Side-chain substitutions in a minibinder against a dinitrogenase iron-molybdenum cofactor biosynthesis domain

The surface covered by this binder ran from a strand on the target, across a short helix, to a loop containing proline and glycine, with charged side chains scattered among nonpolar ones. The target was a dinitrogenase iron-molybdenum cofactor biosynthesis domain-containing protein from Pseudomonadota, possibly a single domain of it, and the binder was a helical protein of 88 residues.

Target sequence: MRIAVASQNFRTVTPHAGKTRRFLIFEVATGAPAREAGRLDLPKELSIHEFRGEGPHPLDEVEAVIAGSAGEGFVRRMAARGIRAVATAETDPAEAAAALAAGRLRPAAPHDHDDEDGCCH

Starting binder: SANAYMLLWLQRWIRKFQQRIRQILQSSEAGSAAGQRELRKLRRWLRMTQRVYLRGLRDYLARGGGGQEDEEEEEEEEREIRLRRQQQ

Predicted complex (target, then binder):
Amino acid sequence: MRIAVASQNFRTVTPHAGKTRRFLIFEVATGAPAREAGRLDLPKELSIHEFRGEGPHPLDEVEAVIAGSAGEGFVRRMAARGIRAVATAETDPAEAAAALAAGRLRPAAPHDHDDEDGCCH
Amino acid sequence: SANAYMLLWLQRWIRKFQQRIRQILQSSEAGSAAGQRELRKLRRWLRMTQRVYLRGLRDYLARGGGGQEDEEEEEEEEREIRLRRQQQ
Repeated sequence: MRIAVASQNFRTVTPHAGKTRRFLIFEVATGAPAREAGRLDLPKELSIHEFRGEGPHPLDEVEAVIAGSAGEGFVRRMAARGIRAVATAETDPAEAAAALAAGRLRPAAPHDHDDEDGCCH
Repeated sequence: SANAYMLLWLQRWIRKFQQRIRQILQSSEAGSAAGQRELRKLRRWLRMTQRVYLRGLRDYLARGGGGQEDEEEEEEEEREIRLRRQQQ
């Protein structure tokens, strides 16, 4: 199983999947720690923001993408490619990948309740 | 390194685009509107992928093939060890 984790610094989970062009690629096997299989530093032409689903993409090799948060647009674009977009409060990329594969990934922190009314201000 | 993984992915897809273009040109698809639309799309993707690959390869080679960062760290480490010996 291959899992991508958004990681601007290649050490911690990045809060916003759609804004980063950097990902850690993990291979996760049953009973083993997540193994870093590669890294992506996507050029502008292959950024998720600019790449509207035409043609192959480096992320197509993964089953899921993990970040600190993922907007509806990002989730929808990943789902159209058969990729599960997952948000988490976990900050360690390898732990996040392993936890997702085991079905125990911690969810993202909830939004502040006051932001629900903020669209009028 | 991130560059090496990305360059290998780009290289694989350049080969796949070229192969698919050849398949269409050697088939009845070449004479169809759908086949011509696919060829235009593949050629556009091939050009973009080749440009990104060559830019990435140029940047990779300029950095010493991925080993330059390791050499700089080794040189920094050696300098630090030398300074510590001088303090003794």

All structures and outcomes here were computed, and none was tested experimentally. Each round was built on and compared with the current lead, meaning the best design up to that point. Substitutions always refer to the binder.

Round 1 combined Y5E and F17R in the first helix. Y5 had rested against target I25, G38 and L40 and hydrogen bonded to E61, while F17 touched target P56. The pair was predicted to be severely damaging, and no reliable complex emerged. Putting charges against nonpolar surface was a likely cause, though the two effects could not be separated.

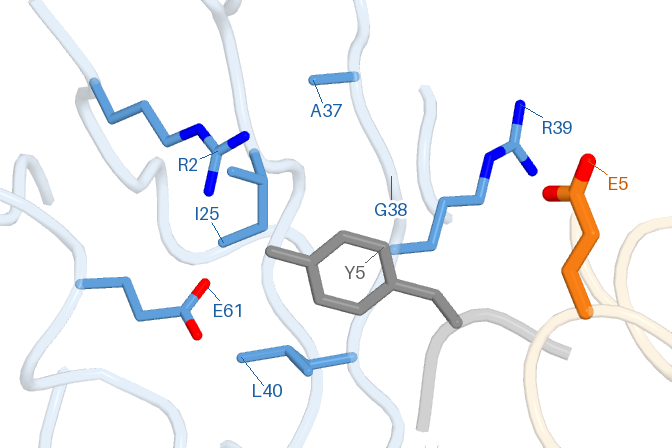
Y5E overlaid on the lead's pose near target I25, L40 and E61, with the old side chain gray, the new one orange and target residues blue. Only one of the repeated predictions is pictured each time, with dashes for its possible hydrogen bonds; the text goes by what most predictions agree on, which may be fewer bonds.

Round 2 paired A2Q with Y5Q, replacing an alanine that touched target R39 and the tyrosine beside target L40. This too was predicted to be very damaging. The binder could not be placed with confidence, perhaps because glutamine lacks the ring's flat surface or needed more room than alanine.

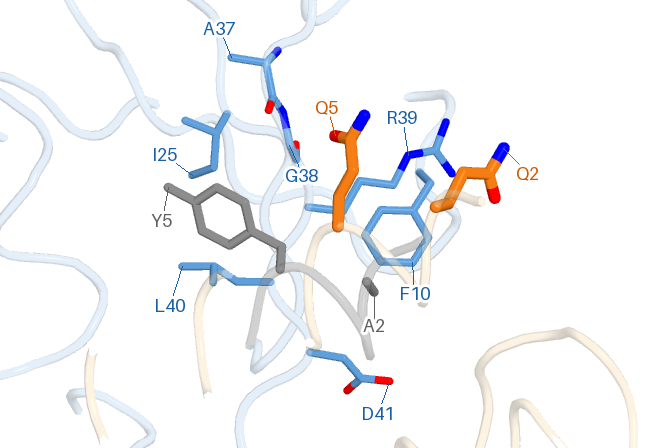
A2Q and Y5Q beside target I25, R39, L40 and D41.

Round 3 tried W9Y alone, where tryptophan had lain across target P56, H57 and P58. The change was predicted to be damaging and left the binding mode uncertain. Tyrosine is also aromatic, but its smaller ring probably covered less of the loop.

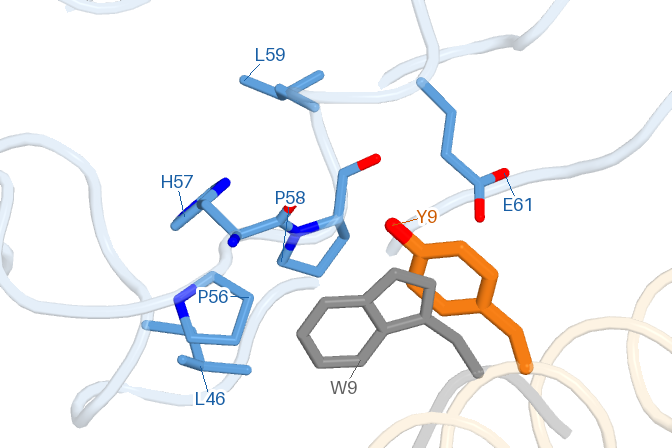
W9Y overlaid on the lead's pose, with target P56, H57 and P58.

In round 4, W9H changed that same loop contact, and V52K replaced a second-helix valine that sat against target P43 and E45. Heavy damage was predicted, with no dependable pose to inspect. Both substitutions added polarity where the binder may have needed nonpolar packing.

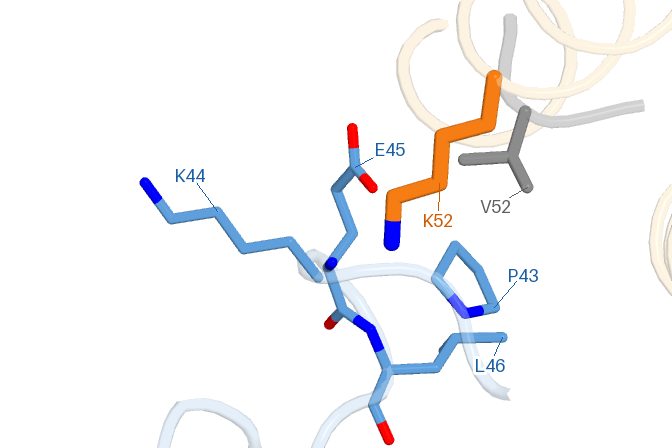
V52K overlaid on the lead's pose, with target P43, K44, E45 and L46.

Round 5 made only Y5R, at the position touching target I25, G38, L40 and E61. It was predicted to be highly damaging, and no convincing complex formed. Arginine could in principle pair with target E61, but that apparently did not make up for the lost ring.

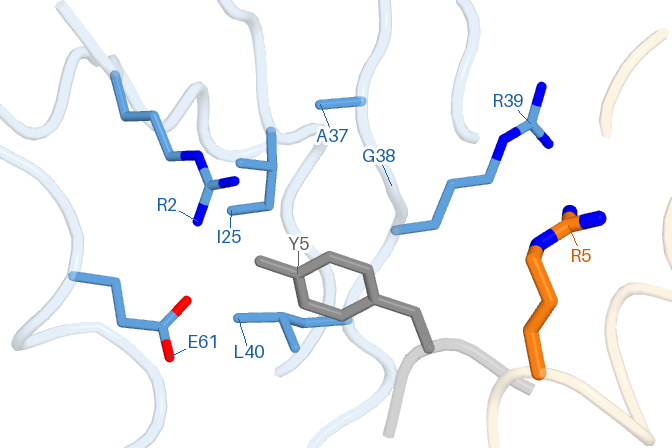
Y5R overlaid on the lead's pose among target I25, L40 and E61.

Round 6 brought together W13Y and M48G, whose original residues touched target P56 and E45, respectively. The combination was predicted to be damaging, and the binder's placement was unresolved. A smaller ring might have reduced packing, and glycine might have loosened the second helix.

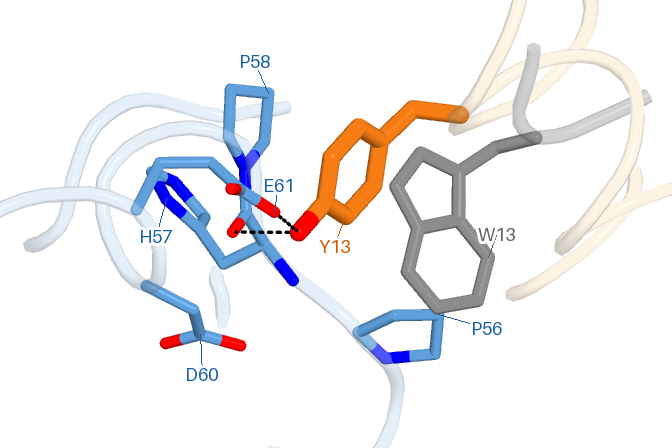
W13Y near target P56, H57 and P58.

Round 7 introduced F17N and T49Y. F17 had leaned on target P56, whereas T49 had no consistent partner. Together they were predicted to be advantageous, and this variant became the current lead. In a shifted pose, Y49 lay against target P56 and hydrogen bonded to its backbone, N17 made no lasting contact, and binder Y5 picked up target R39. Tyrosine seemed suited to this loop, offering a ring for the proline and a hydroxyl for the main chain, although this round did not isolate its effect.

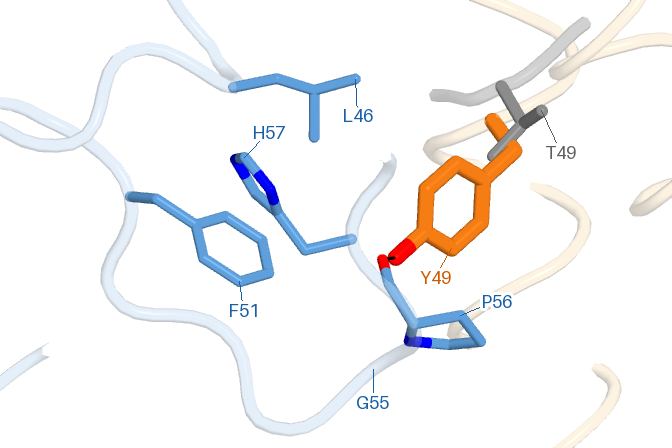
T49Y with target L46, F51, G55, P56 and H57.

Round 8 tested W9L and V52R, changing the contacts with target P56 to P58 and with target P43 and E45. The prediction was severely damaging and gave no trustworthy pose. As in round 4, a smaller residue at 9 came with a positive charge at 52, and either could have been responsible.

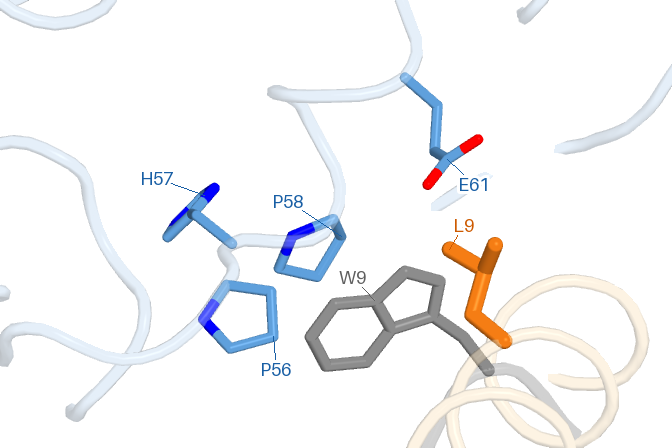
W9L facing target P56, H57, P58 and E61.

Round 9 made M6N, replacing a methionine that bridged target P43 and P58. This single substitution was predicted to be strongly damaging. N6 instead touched target D41 and hydrogen bonded to its backbone, the binder moved, and its W9 lost target P56. The new hydrogen bond was probably poor compensation for nonpolar packing between the prolines.

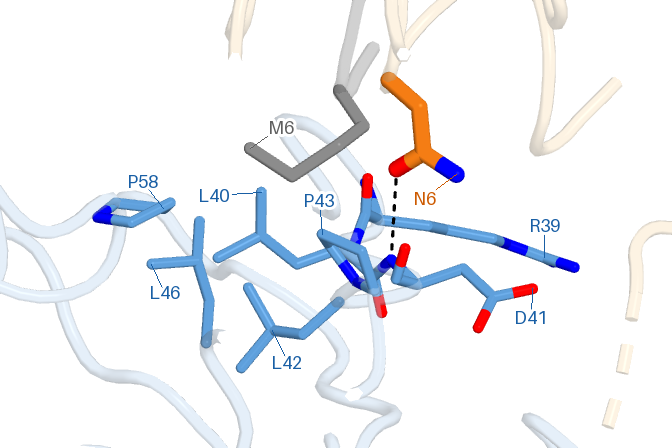
M6N among target D41, L42, P43 and P58.

Round 10 combined E29Q, in a binder loop with no regular target contact, and V52W, at the site over target P43 and E45. These were predicted to be damaging. Q29 stayed unengaged, while W52 touched target E45 and L46 but not P43. As the pose moved, binder Y5 traded target R39 for I25 and a hydrogen bond to E61, binder W9 reached target E61, and binder M6 lost target P58. The bulky indole may have pushed the helices out of their better fit.

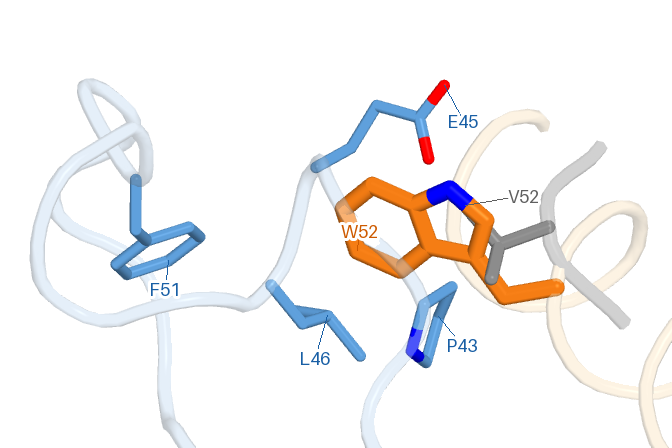
V52W with target P43, E45, L46 and F51.

Round 11 applied W9V to the tryptophan spanning target P56 to P58. It was predicted to be very damaging. Valine touched target P58 and E61, giving up P56 and H57. Elsewhere, binder Y5 gained target I25, binder M6 exchanged target P58 for L40, and binder V52 lost target E45. Valine was presumably too short to cover the loop.

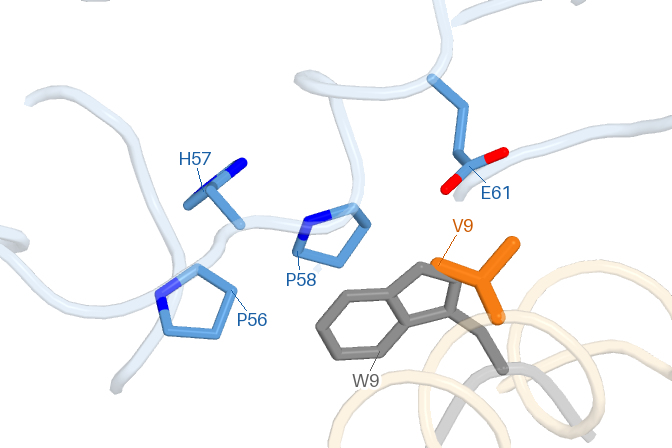
W9V beside target P56, H57, P58 and E61.

Round 12 tried N3Y with K16R. N3 had only grazed target D41, and K16 had no persistent contact. The variant was predicted to be damaging. Neither new residue engaged the target steadily, so the contacts did not explain the result.

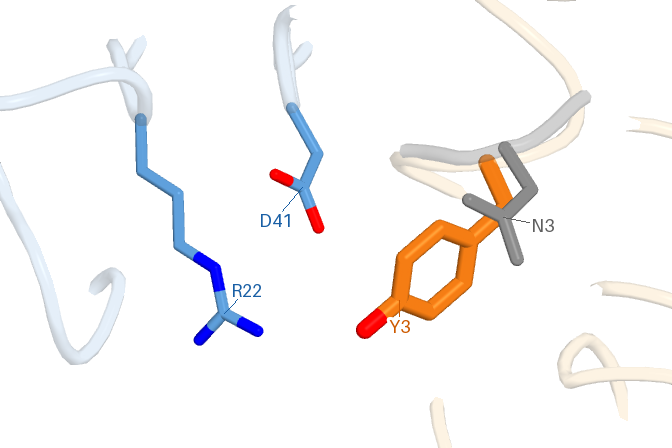
N3Y near target R22 and D41.

Round 13 paired N3R, at that marginal contact with target D41, and G56Y, where glycine had no stable partner. Predicted to be advantageous, both were carried into the current lead. R3 lay against target D41 and formed a salt bridge with it, while Y56 hydrogen bonded to the D41 backbone and covered target P43. The pose adjusted, and binder Y5 let go of target G38 and R39. Engaging both the side chain and the backbone of the aspartate plausibly helped, but the credit belonged to the pair.

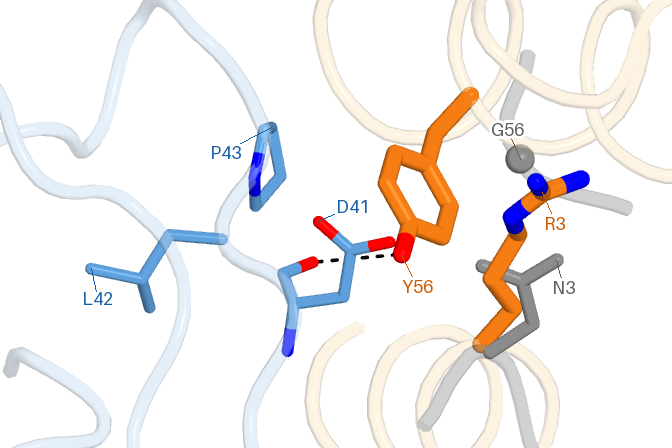
N3R and G56Y around target D41, L42 and P43.

Round 14 made R55M, replacing an arginine that lay along target K44 and E45 and formed a salt bridge with E45. The swap was predicted to be damaging. Methionine only brushed E45, and in the altered pose binder E77 met target Q8. Loss of the charge pair was the likeliest explanation.

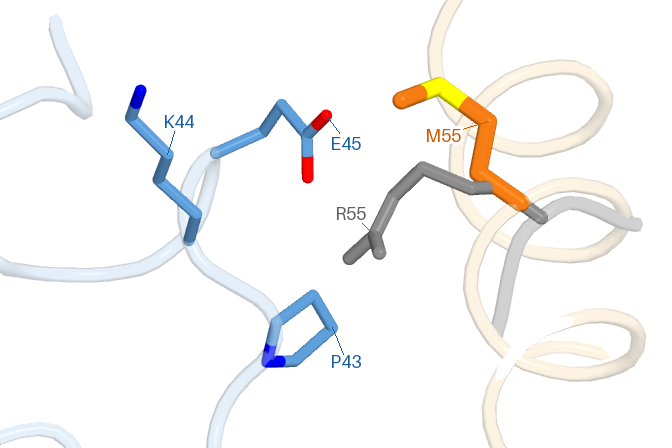
R55M beside target P43, K44 and E45.

In round 15, R55G replaced the same partner of target E45, and Y56F changed the tyrosine that contacted target D41 and P43. This pairing was also predicted to be damaging. The binder shifted, G55 had no steady partner, and F56 kept target P43 without the hydrogen bond to D41. Either missing polar interaction, or glycine's flexibility, could have contributed.

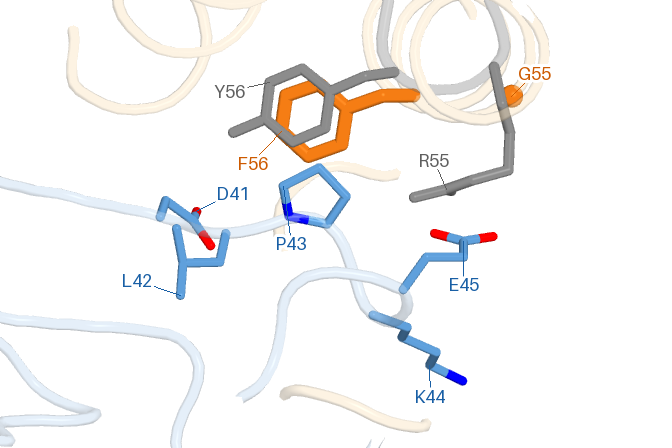
R55G and Y56F along target D41 to E45.

Round 16 combined A2L and Y5V, at positions then touching target R39 and L40, respectively. The predicted damage was large. In a changed pose, L2 reached target F10, R39 and D41, but V5 lost hold of the target. Extra contact at position 2 apparently could not replace the tyrosine, and the leucine may itself have displaced the helix.

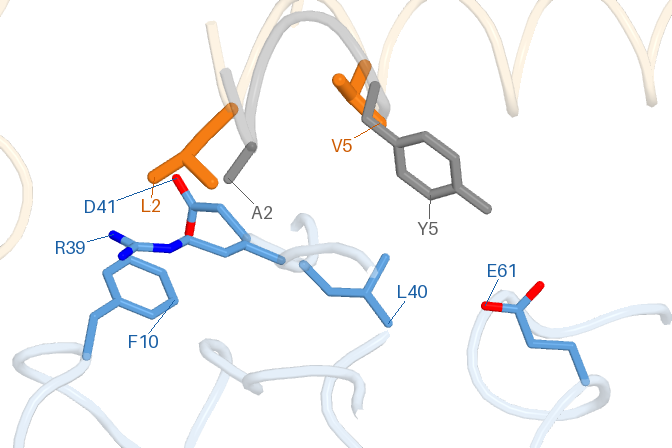
A2L and Y5V with target F10, R39, L40 and D41.

Round 17 tested W9M at the contact with target P56, H57 and P58. It was predicted to be severely damaging, leaving no well-defined complex. Length and hydrophobicity alone seemed insufficient, which pointed to the broad, rigid indole as the useful feature.

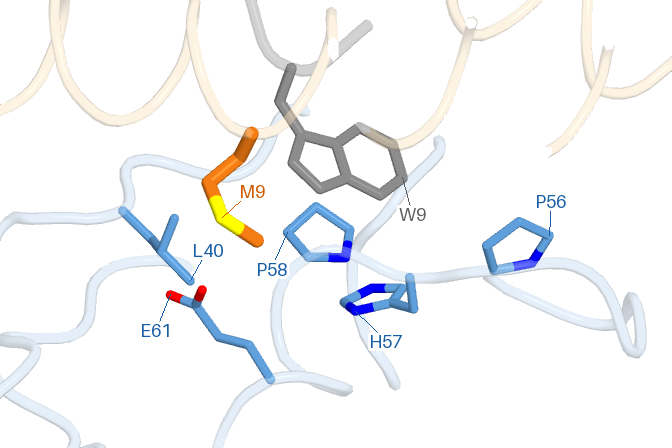
W9M near target L40, P56, H57 and P58.

Round 18 made N17F, returning the starting residue to a position where asparagine had no sustained contact. The substitution was predicted to be advantageous and was kept. The pose shifted and F17 again rested on target P56, probably adding nonpolar cover to that proline. This also suggested that T49Y had driven the gain in round 7.

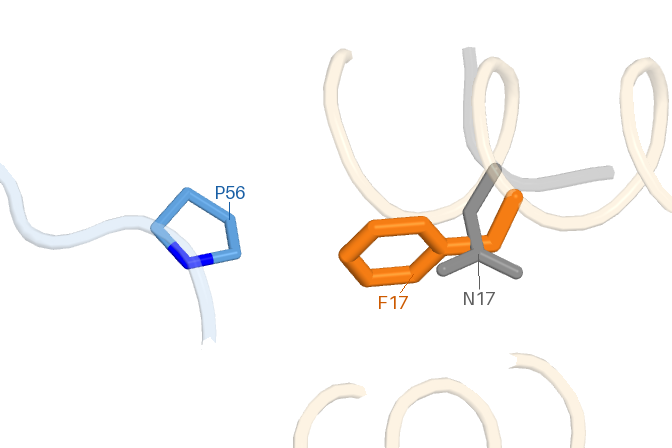
N17F next to target P56.

The round 18 variant was the best overall and was predicted to be far better than the start, from which it differed by N3R, T49Y and G56Y. Its interface was modelled with confidence and included third-helix contacts, with binder E80 against target P15 and binder R84 hydrogen bonded to the backbone of target T88 and A89.

Final binder: SARAYMLLWLQRWIRKFQQRIRQILQSSEAGSAAGQRELRKLRRWLRMYQRVYLRYLRDYLARGGGGQEDEEEEEEEEREIRLRRQQQ

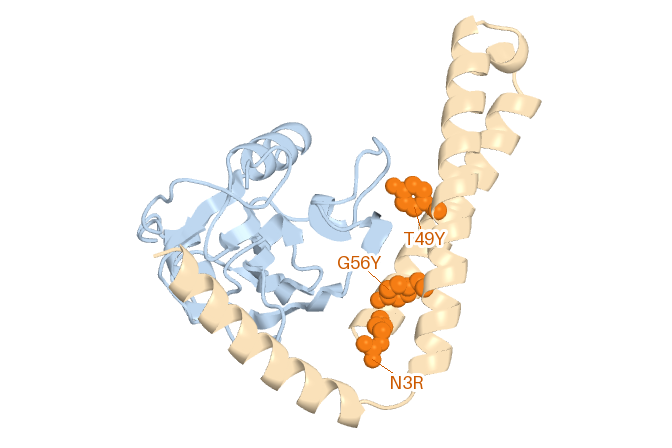
The whole final complex, with the target pale blue, the binder pale orange and the side chains that differ from the start as orange spheres.

Overall, the predictions favored a binder that surrounded the target's E54 to P58 loop with aromatic side chains, supplied by W9, W13, F17, W45 and Y49. Tryptophan at 9 was the clearest preference, since every variant that replaced it fared worse. They also favored tyrosine at 5 against target L40, methionine at 6 between target P43 and P58, and arginine at 55 opposite target E45. Arginine at 3 and tyrosine at 56 were favored as a pair around target D41, and a compact valine seemed to suit position 52, though it was never changed alone. The changes to avoid, on these predictions, were smaller residues at 9, charged or nonaromatic ones at 5, a short polar one at 6 and loss of the positive charge at 55.